Interviewer: The target is a ferritin-like diiron domain-containing protein from Franconibacter: MPTREIFQKLNAQVNREFNASHLYLRLSDWCTEHNLNGAATFLRNQAKNNVTQMMSLFDYMKQEGADPIIGATPVSACDCRSLEELFLRTLEDLKQRSASLSDLTLLAKDCHDDATCRVLESLAASHAENRQFLQALLEEVRAASREGVPLADTDRGFLNLVNYEHHSSV

The starting minibinder is: MEFSEKEVRKILKILKKMNLTKEEWEKLYDKYPSLFFYFIQIILNSKSSKDFRKEVAEVLIIILKRIGDDKLASFLEKVKKSFK

A model of the two together, with the target as the first chain:
């Protein structure tokens, strides 16, 4: 049974995971405005995956007798100047969400809350996979830029990636 | 993007009347993703009235089932049941 402090931090984590979906949607809008429709579609799909990750924590809290509260989503303008900056923004967001998740996992371990630890470790594994994937995409963007690859060709790569992911993976 | 409850109900009424194919729903969902994520936020916000949350959920669940997003639809069904 999670403690009151663990429930409060779980609720904060649920909000962090949900807010990441809105960030990805704003970044997707930036891509659309710059005719990067492959990247835009990819980011919309990743926003849906962020909701799926939030759902796992939401369900766990409900199972344990809590009622999660989703607060107002912070409004922020997208001021990215390049696709590189966009992926750096996604990696910084993920770093912050993973750090809070790690702190919460340590608290659950200190409280001997094994059920909470297992849920948090599963999410942490998903974060690690997402980080590796985003880092690889950032490096592809950087390599394409160094080689003078037209941005449209890089963007077509994202569209191919979206089609490959039809079978619900992240 | 924020809408009043009255504005959201107008949008829900329009969506209920639309007789779209699966592919047309998918295009609408992809064209206005912020609106549909705003609906998710309304449904999950326990500070909002239970009747309003339920009304939004009923419409969104139907749409999600039509486009084949059964995971999110099932999740929102569970949330809707918890409204009492």
């Amino acid at each position: 049974m999670p403690t009151r402090e663990i429930f409060q931090k779980l609720n904060a984590q649920v909000n962090r995971e949900f807010n990441a979906s809105h960030l990805y949607l704003r970044l997707s809008d930036w891509c659309t405005e710059h005719n990067l429709n492959g990247a835009a579609t990819f980011l919309r799909n990743q926003a849906k995956n962020n909701v799926t990750q939030m759902m796992s924590l939401f369900d766990y809290m409900k199972q344990e007798g809590a009622d999660p509260i989703i607060g107002a989503t912070p409004v922020s303008a997208c001021d990215c100047r390049s696709l590189e900056e966009l992926f750096l923004r996604t990696l910084e967001d993920l770093k912050q969400r993973s750090a809070s998740l790690s702190d919460l996992t340590l608290l659950a371990k200190d409280c001997h809350d094994d059920a909470t630890c297992r849920v948090l470790e599963s999410l942490a594994a998903s974060h690690a996979e997402n980080r590796q994937f985003l880092q690889a995409l950032l490096e592809e963007v950087r390599a394409a830029s160094r080689e003078g690859v037209p941005l449209a060709d890089t963007d077509r790569g994202f569209l191919n990636l979206v089609n490959y992911e039809h079978h619900s993976s992240v | 993007m924020e809408f009043s409850e009255k504005e959201v109900r107008k949008i829900l009424k329009i969506l209920k009347k639309m007789n779209l194919t699966k592919e047309e729903w998918e295009k609408l969902y992809d064209k206005y993703p912020s609106l549909f994520f705003y609906f998710i936020q309304i449904i999950l916000n326990s500070k909002s009235s239970k009747d309003f949350r339920k009304e939004v959920a009923e419409v969104l669940i139907i749409i999600l089932k039509r486009i084949g997003d059964d995971k999110l639809a099932s999740f929102l069904e569970k949330v809707k049941k918890s409204f009492k």

How does it sit?

Designer: Its third helix lays P33, F37, I40, Q41 and L44 across a largely hydrophobic target face. On its second helix, Y29 and D30 meet target K48, while its fifth covers target M55, F58 and D59. These structures and all the binding outcomes are predictions, with no measurements behind them. Each mutant is compared with the template, the best design so far.

Interviewer: Does binding rise after F37H?

Designer: No, it is predicted to fall. Binder F37 lies among target S21, L25, A47, K48 and V51, and with histidine no reliable placement emerges. This template may depend on the more hydrophobic ring to settle, so F37 stays.

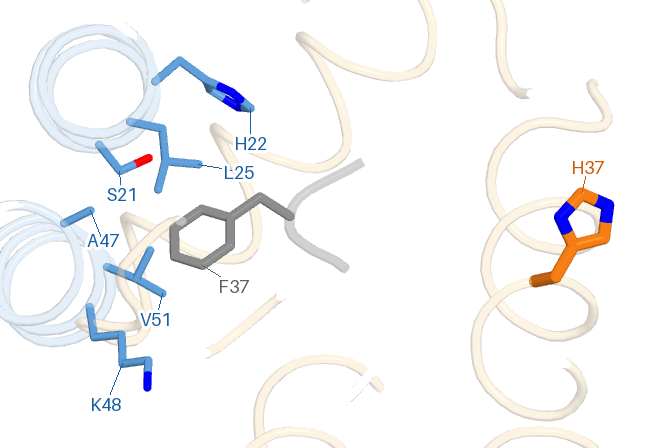
F37H is overlaid on the earlier pose near target L25, A47 and V51, with the old side chain gray, the new one orange and target residues blue. Throughout, dashed lines are the polar contacts of just the one model drawn; a bond that most other predictions lack is treated as absent in the text.

Interviewer: Does S34R/F37K/K78I give the target a stronger partner?

Designer: No, a far weaker one is predicted, with no convincing pose. The binder puts a charge at the largely hydrophobic site of F37, gives up K78's salt bridge to target D59, and enlarges S34 beside target L25 and D29. The blame cannot be divided among them.

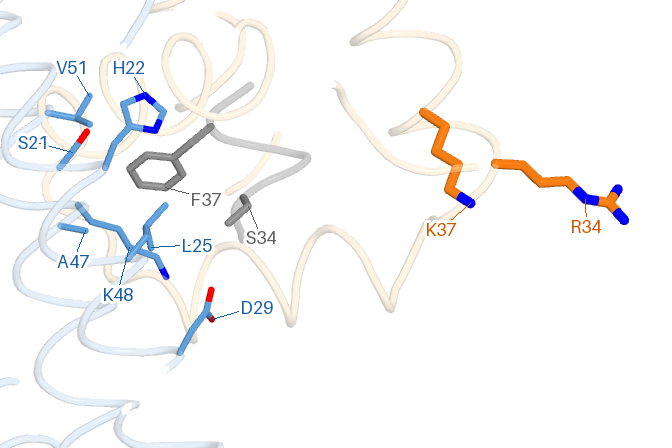
F37K and S34R are overlaid on the earlier pose near target S21, L25, D29 and V51.

Interviewer: How does S34H compare with the template?

Designer: It probably outperforms it. Serine only grazes target L25 and D29, whereas histidine rests against both and hydrogen-bonds to D29. Binder K71 also gains contact with target M55. The ring seems to span a gap while offering the carboxylate a donor. S34H is carried forward.

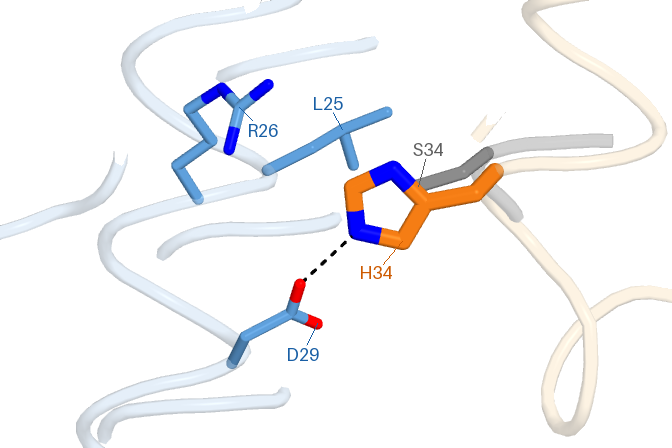
S34H is shown with target L25, R26 and D29.

Interviewer: Does binding rise after L44V/L72G/F75W?

Designer: No, predicted binding falls. At binder position 44, valine keeps target F58 and I70 but loses M54. Glycine gives up L72's faint contacts, and tryptophan keeps target M55 and F58 but loses D59. Binder K71 also leaves target M55. Thinner packing is a plausible cause, though no substitution is isolated.

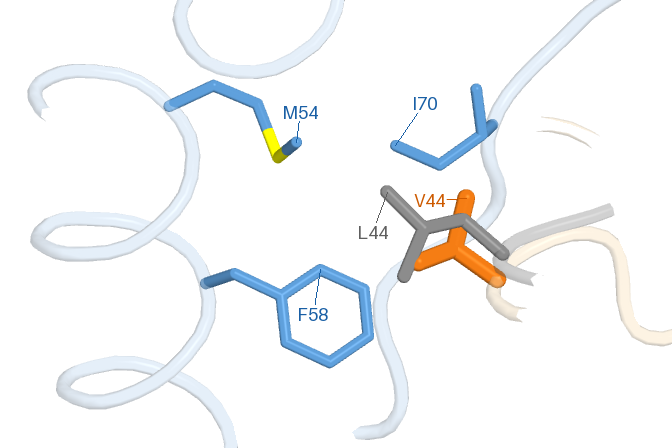
L44V is shown with target M54, F58 and I70.

Interviewer: Does L44W make a stronger partner?

Designer: No, a much weaker one, by prediction. Leucine fits against target M54, F58 and I70, while the tryptophan mutant finds no dependable pose. The patch is hydrophobic, but an indole may be too bulky for it.

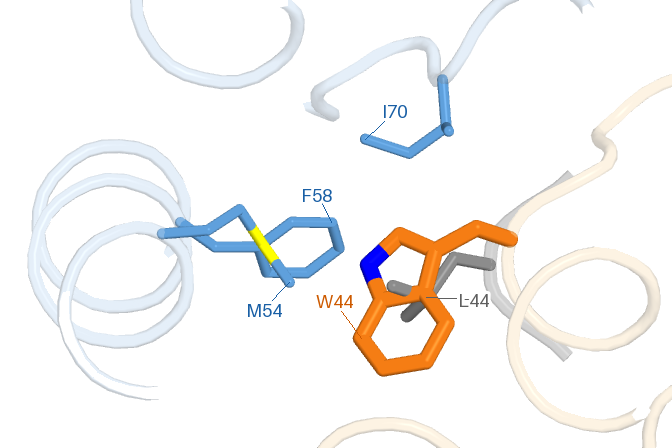
L44W is overlaid on the earlier pose beside target M54, F58 and I70.

Interviewer: How does F75Y affect the binder?

Designer: It probably outperforms the template by a wide margin. The ring keeps target M55 and D59, leaves F58, and picks up T52 and S56. The hydroxyl may suit these more polar neighbours, although no hydrogen bond from it appears. Binder Y29 and D30 also engage target R44, while binder F37, Q41 and K71 lose packing against target K48, F18 and M55, respectively. F75Y joins the template.

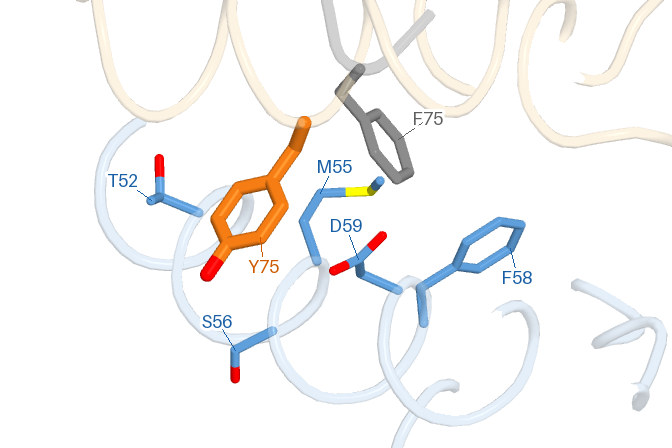
F75Y is shown with target T52, M55, S56, F58 and D59.

Interviewer: Does binding rise after H34E?

Designer: No, it is expected to fall. Histidine's packing and hydrogen bond give way to a negative charge beside target D29, which suggests repulsion. Binder Y29 also loses target R44, and binder F36 loses target K48. H34 stays.

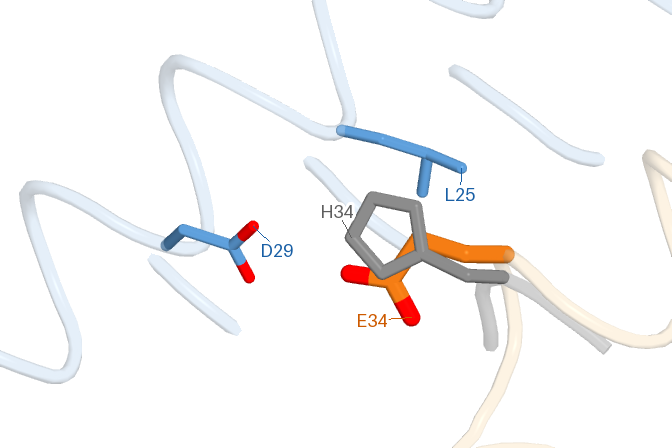
H34E is shown with target L25 and D29.

Interviewer: Is M1S/Y29F/F37H a stronger partner for the target?

Designer: No, it is predicted to be equivalent. Binder position 1 has no lasting contact either way, and F29 only brushes target R44, losing tyrosine's hydrogen bond. H37 keeps the ring's contacts with target S21, H22, L25, A47 and V51 and adds a hydrogen bond to S21. So a substitution that hurts the starting design is tolerated here, perhaps because H34 and Y75 now steady the pose. The template is unchanged.

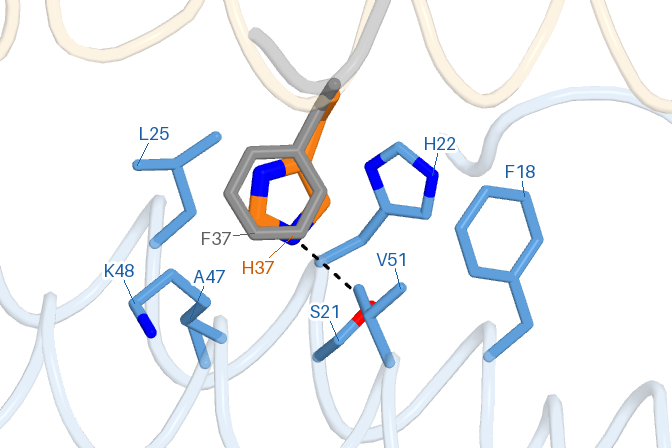
F37H is shown with target S21, H22, L25, A47 and V51.

Interviewer: How does K71E compare?

Designer: It probably matches the template. Either side chain lies against target T52, suggesting that this contact is indifferent to the sign of the charge. K71 stays.

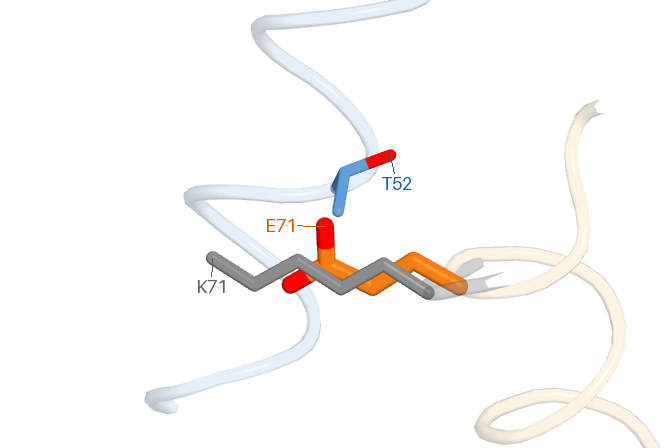
K71E is shown with target T52.

Interviewer: Does binding rise after Q41Y?

Designer: No, predicted binding stays flat. Glutamine only skims the target here, while tyrosine settles against target F18 and I70, and binder F37 regains target K48. However, binder L44 loses target M54 and I70, and binder P33 loses target L25. The gains and losses may cancel, and Q41 is retained.

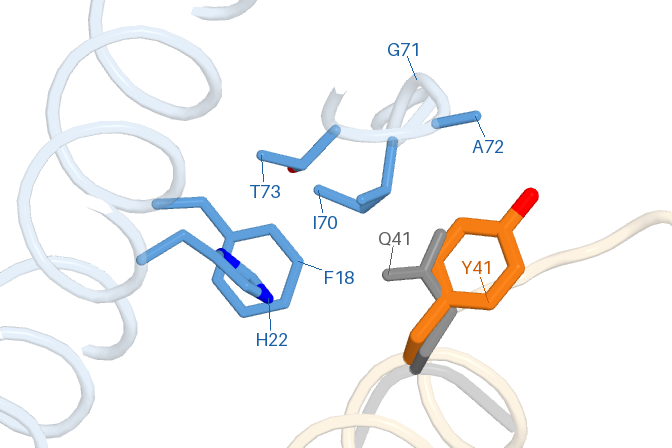
Q41Y is shown with target F18, H22, I70 and T73.

Interviewer: Does Y29R/Y75F/K78I give the target a stronger partner?

Designer: No, a far weaker one is computed. The binder adopts a different pose in which none of these positions holds a steady contact. Y29's hold on target R44 and K48 is gone, as are Y75's packing and K78's salt bridge to target D59. Undoing the favorable F75Y plausibly contributes, but its share is unknown.

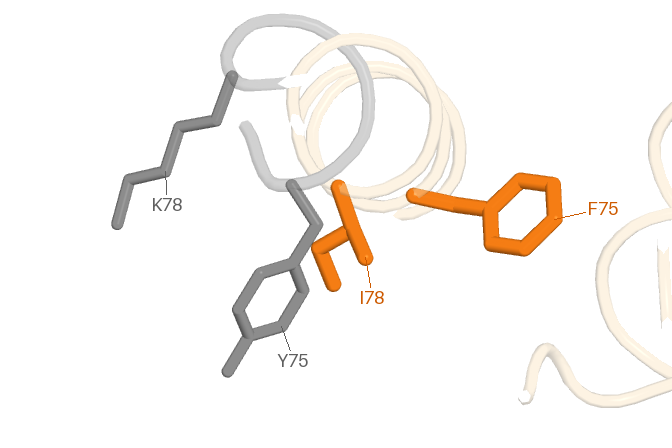
Y75F and K78I are shown with the old binder overlaid on the new pose and no target residue near enough to draw.

Interviewer: How does Y29F fare alone?

Designer: It probably matches the template. Phenylalanine loses the hydrogen bond to the backbone of target R44 but still lies against R44 and K48, so the hydroxyl seems dispensable. Elsewhere, binder F37 gains target K48 and binder L44 loses target I70. Y29 stays.

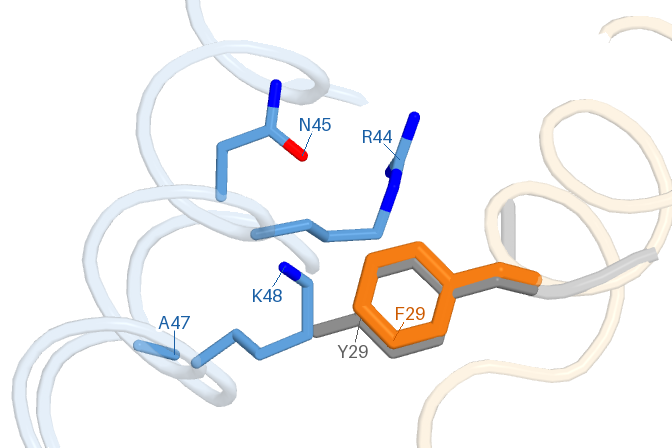
Y29F is shown with target R44, N45, A47 and K48.

Interviewer: Does binding rise after L44N/D69I/L72Q?

Designer: No, it is predicted to fall sharply, leaving no trustworthy pose. In the template, L44 meets target M54, M55, F58 and I70, binder L72 meets target V51, and binder D69 pairs with target K48. Making both leucines polar while removing that salt bridge likely spoils the chemical match, though the effects cannot be separated.

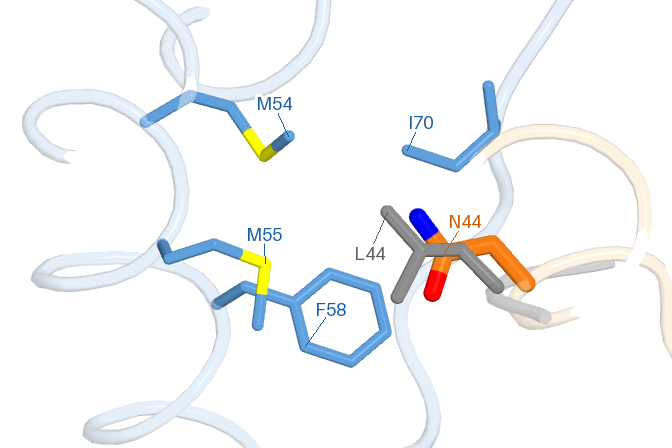
L44N is overlaid on the earlier pose beside target M54, M55, F58 and I70.

Interviewer: Does L44F make a stronger partner?

Designer: No, a weaker one is predicted. Phenylalanine touches target M54, M55, F58 and I70 just as leucine does, so the contacts don't explain the drop. A flat, rigid ring may simply fit less well.

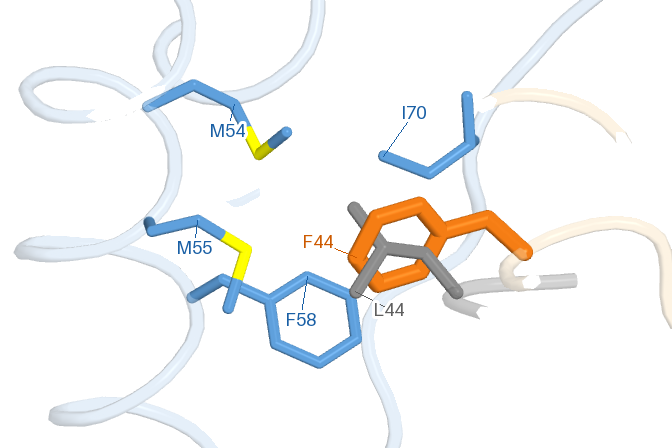
L44F is shown with target M54, M55, F58 and I70.

Interviewer: How does E26N/S46K/I67M affect the binder?

Designer: It probably outperforms the template. Where serine has no stable contact, K46 reaches a target loop, forming a salt bridge with D67 and a hydrogen bond to the backbone of P68. Binder M67 rests on target K48, which isoleucine only grazes, and binder position 26 remains marginal. Binder N45 also takes over target I70 from binder L44. The loop contact is an appealing explanation, but no substitution is tested alone. All three are carried forward.

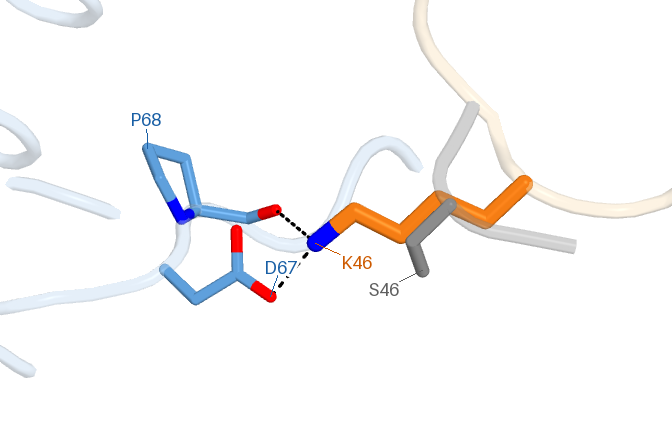
S46K is shown with target D67 and P68.

Interviewer: Does binding rise after K71E on this template?

Designer: No, it again stays flat in the prediction. Glutamate and lysine both lean on the uncharged target T52, and K71 is kept.

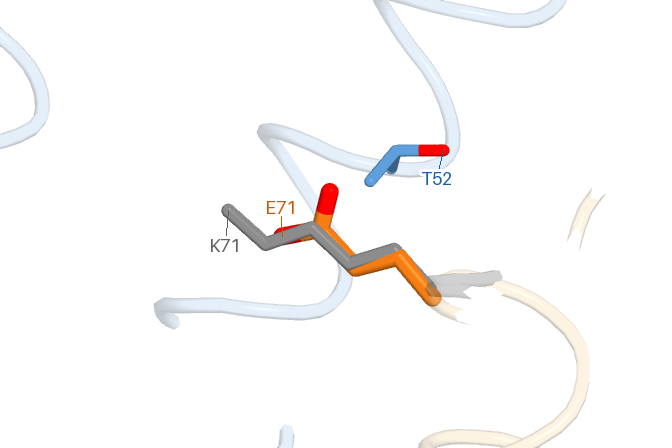
K71E is shown beside target T52.

Interviewer: Which design is best overall?

Designer: E26N/S34H/S46K/I67M/F75Y, which is predicted to bind far better than the start and has a confidently modelled interface. Its sequence is: MEFSEKEVRKILKILKKMNLTKEEWNKLYDKYPHLFFYFIQIILNKKSSKDFRKEVAEVLIIILKRMGDDKLASYLEKVKKSFK

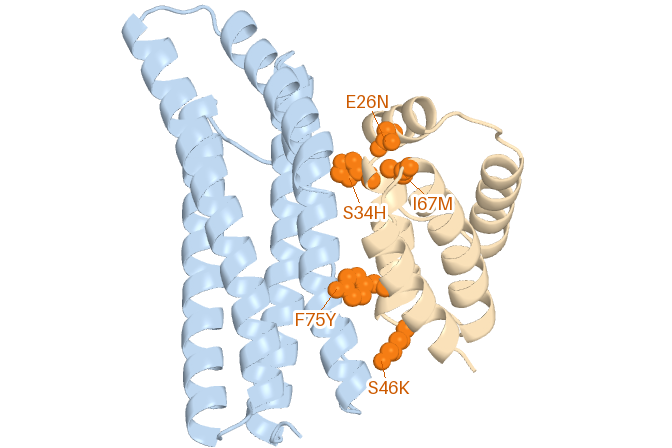
The final complex is shown with the target pale blue, the binder pale orange and side chains that differ from the start as orange spheres.

Interviewer: What does this target want from a binder?

Designer: The predictions favor a closely fitted hydrophobic centre with matched polar edges. At the centre, binder position 37 suits a ring against target L25, A47 and V51. Phenylalanine serves throughout, while histidine is tolerated only in an improved background. Binder position 44 favors leucine against target M55 and F58.

The clearest individual gains come from binder H34, hydrogen-bonded to target D29, and especially binder Y75, lying along target T52, M55, S56 and D59. Around them, the favored design pairs binder D30, K46, D69 and K78 with target R44, D67, K48 and D59, respectively, though no salt bridge is tested alone. There is latitude at binder position 29 for tyrosine or phenylalanine, at 41 for glutamine or tyrosine, and at 71 for either charge.

The predictions argue against an acid beside target D29 and against bulky aromatics at binder position 44. With less certainty, since the evidence comes from combined substitutions, they also disfavor lysine at binder position 37, shrinking L44 and L72 or making them polar, and replacing D69 or K78 with isoleucine.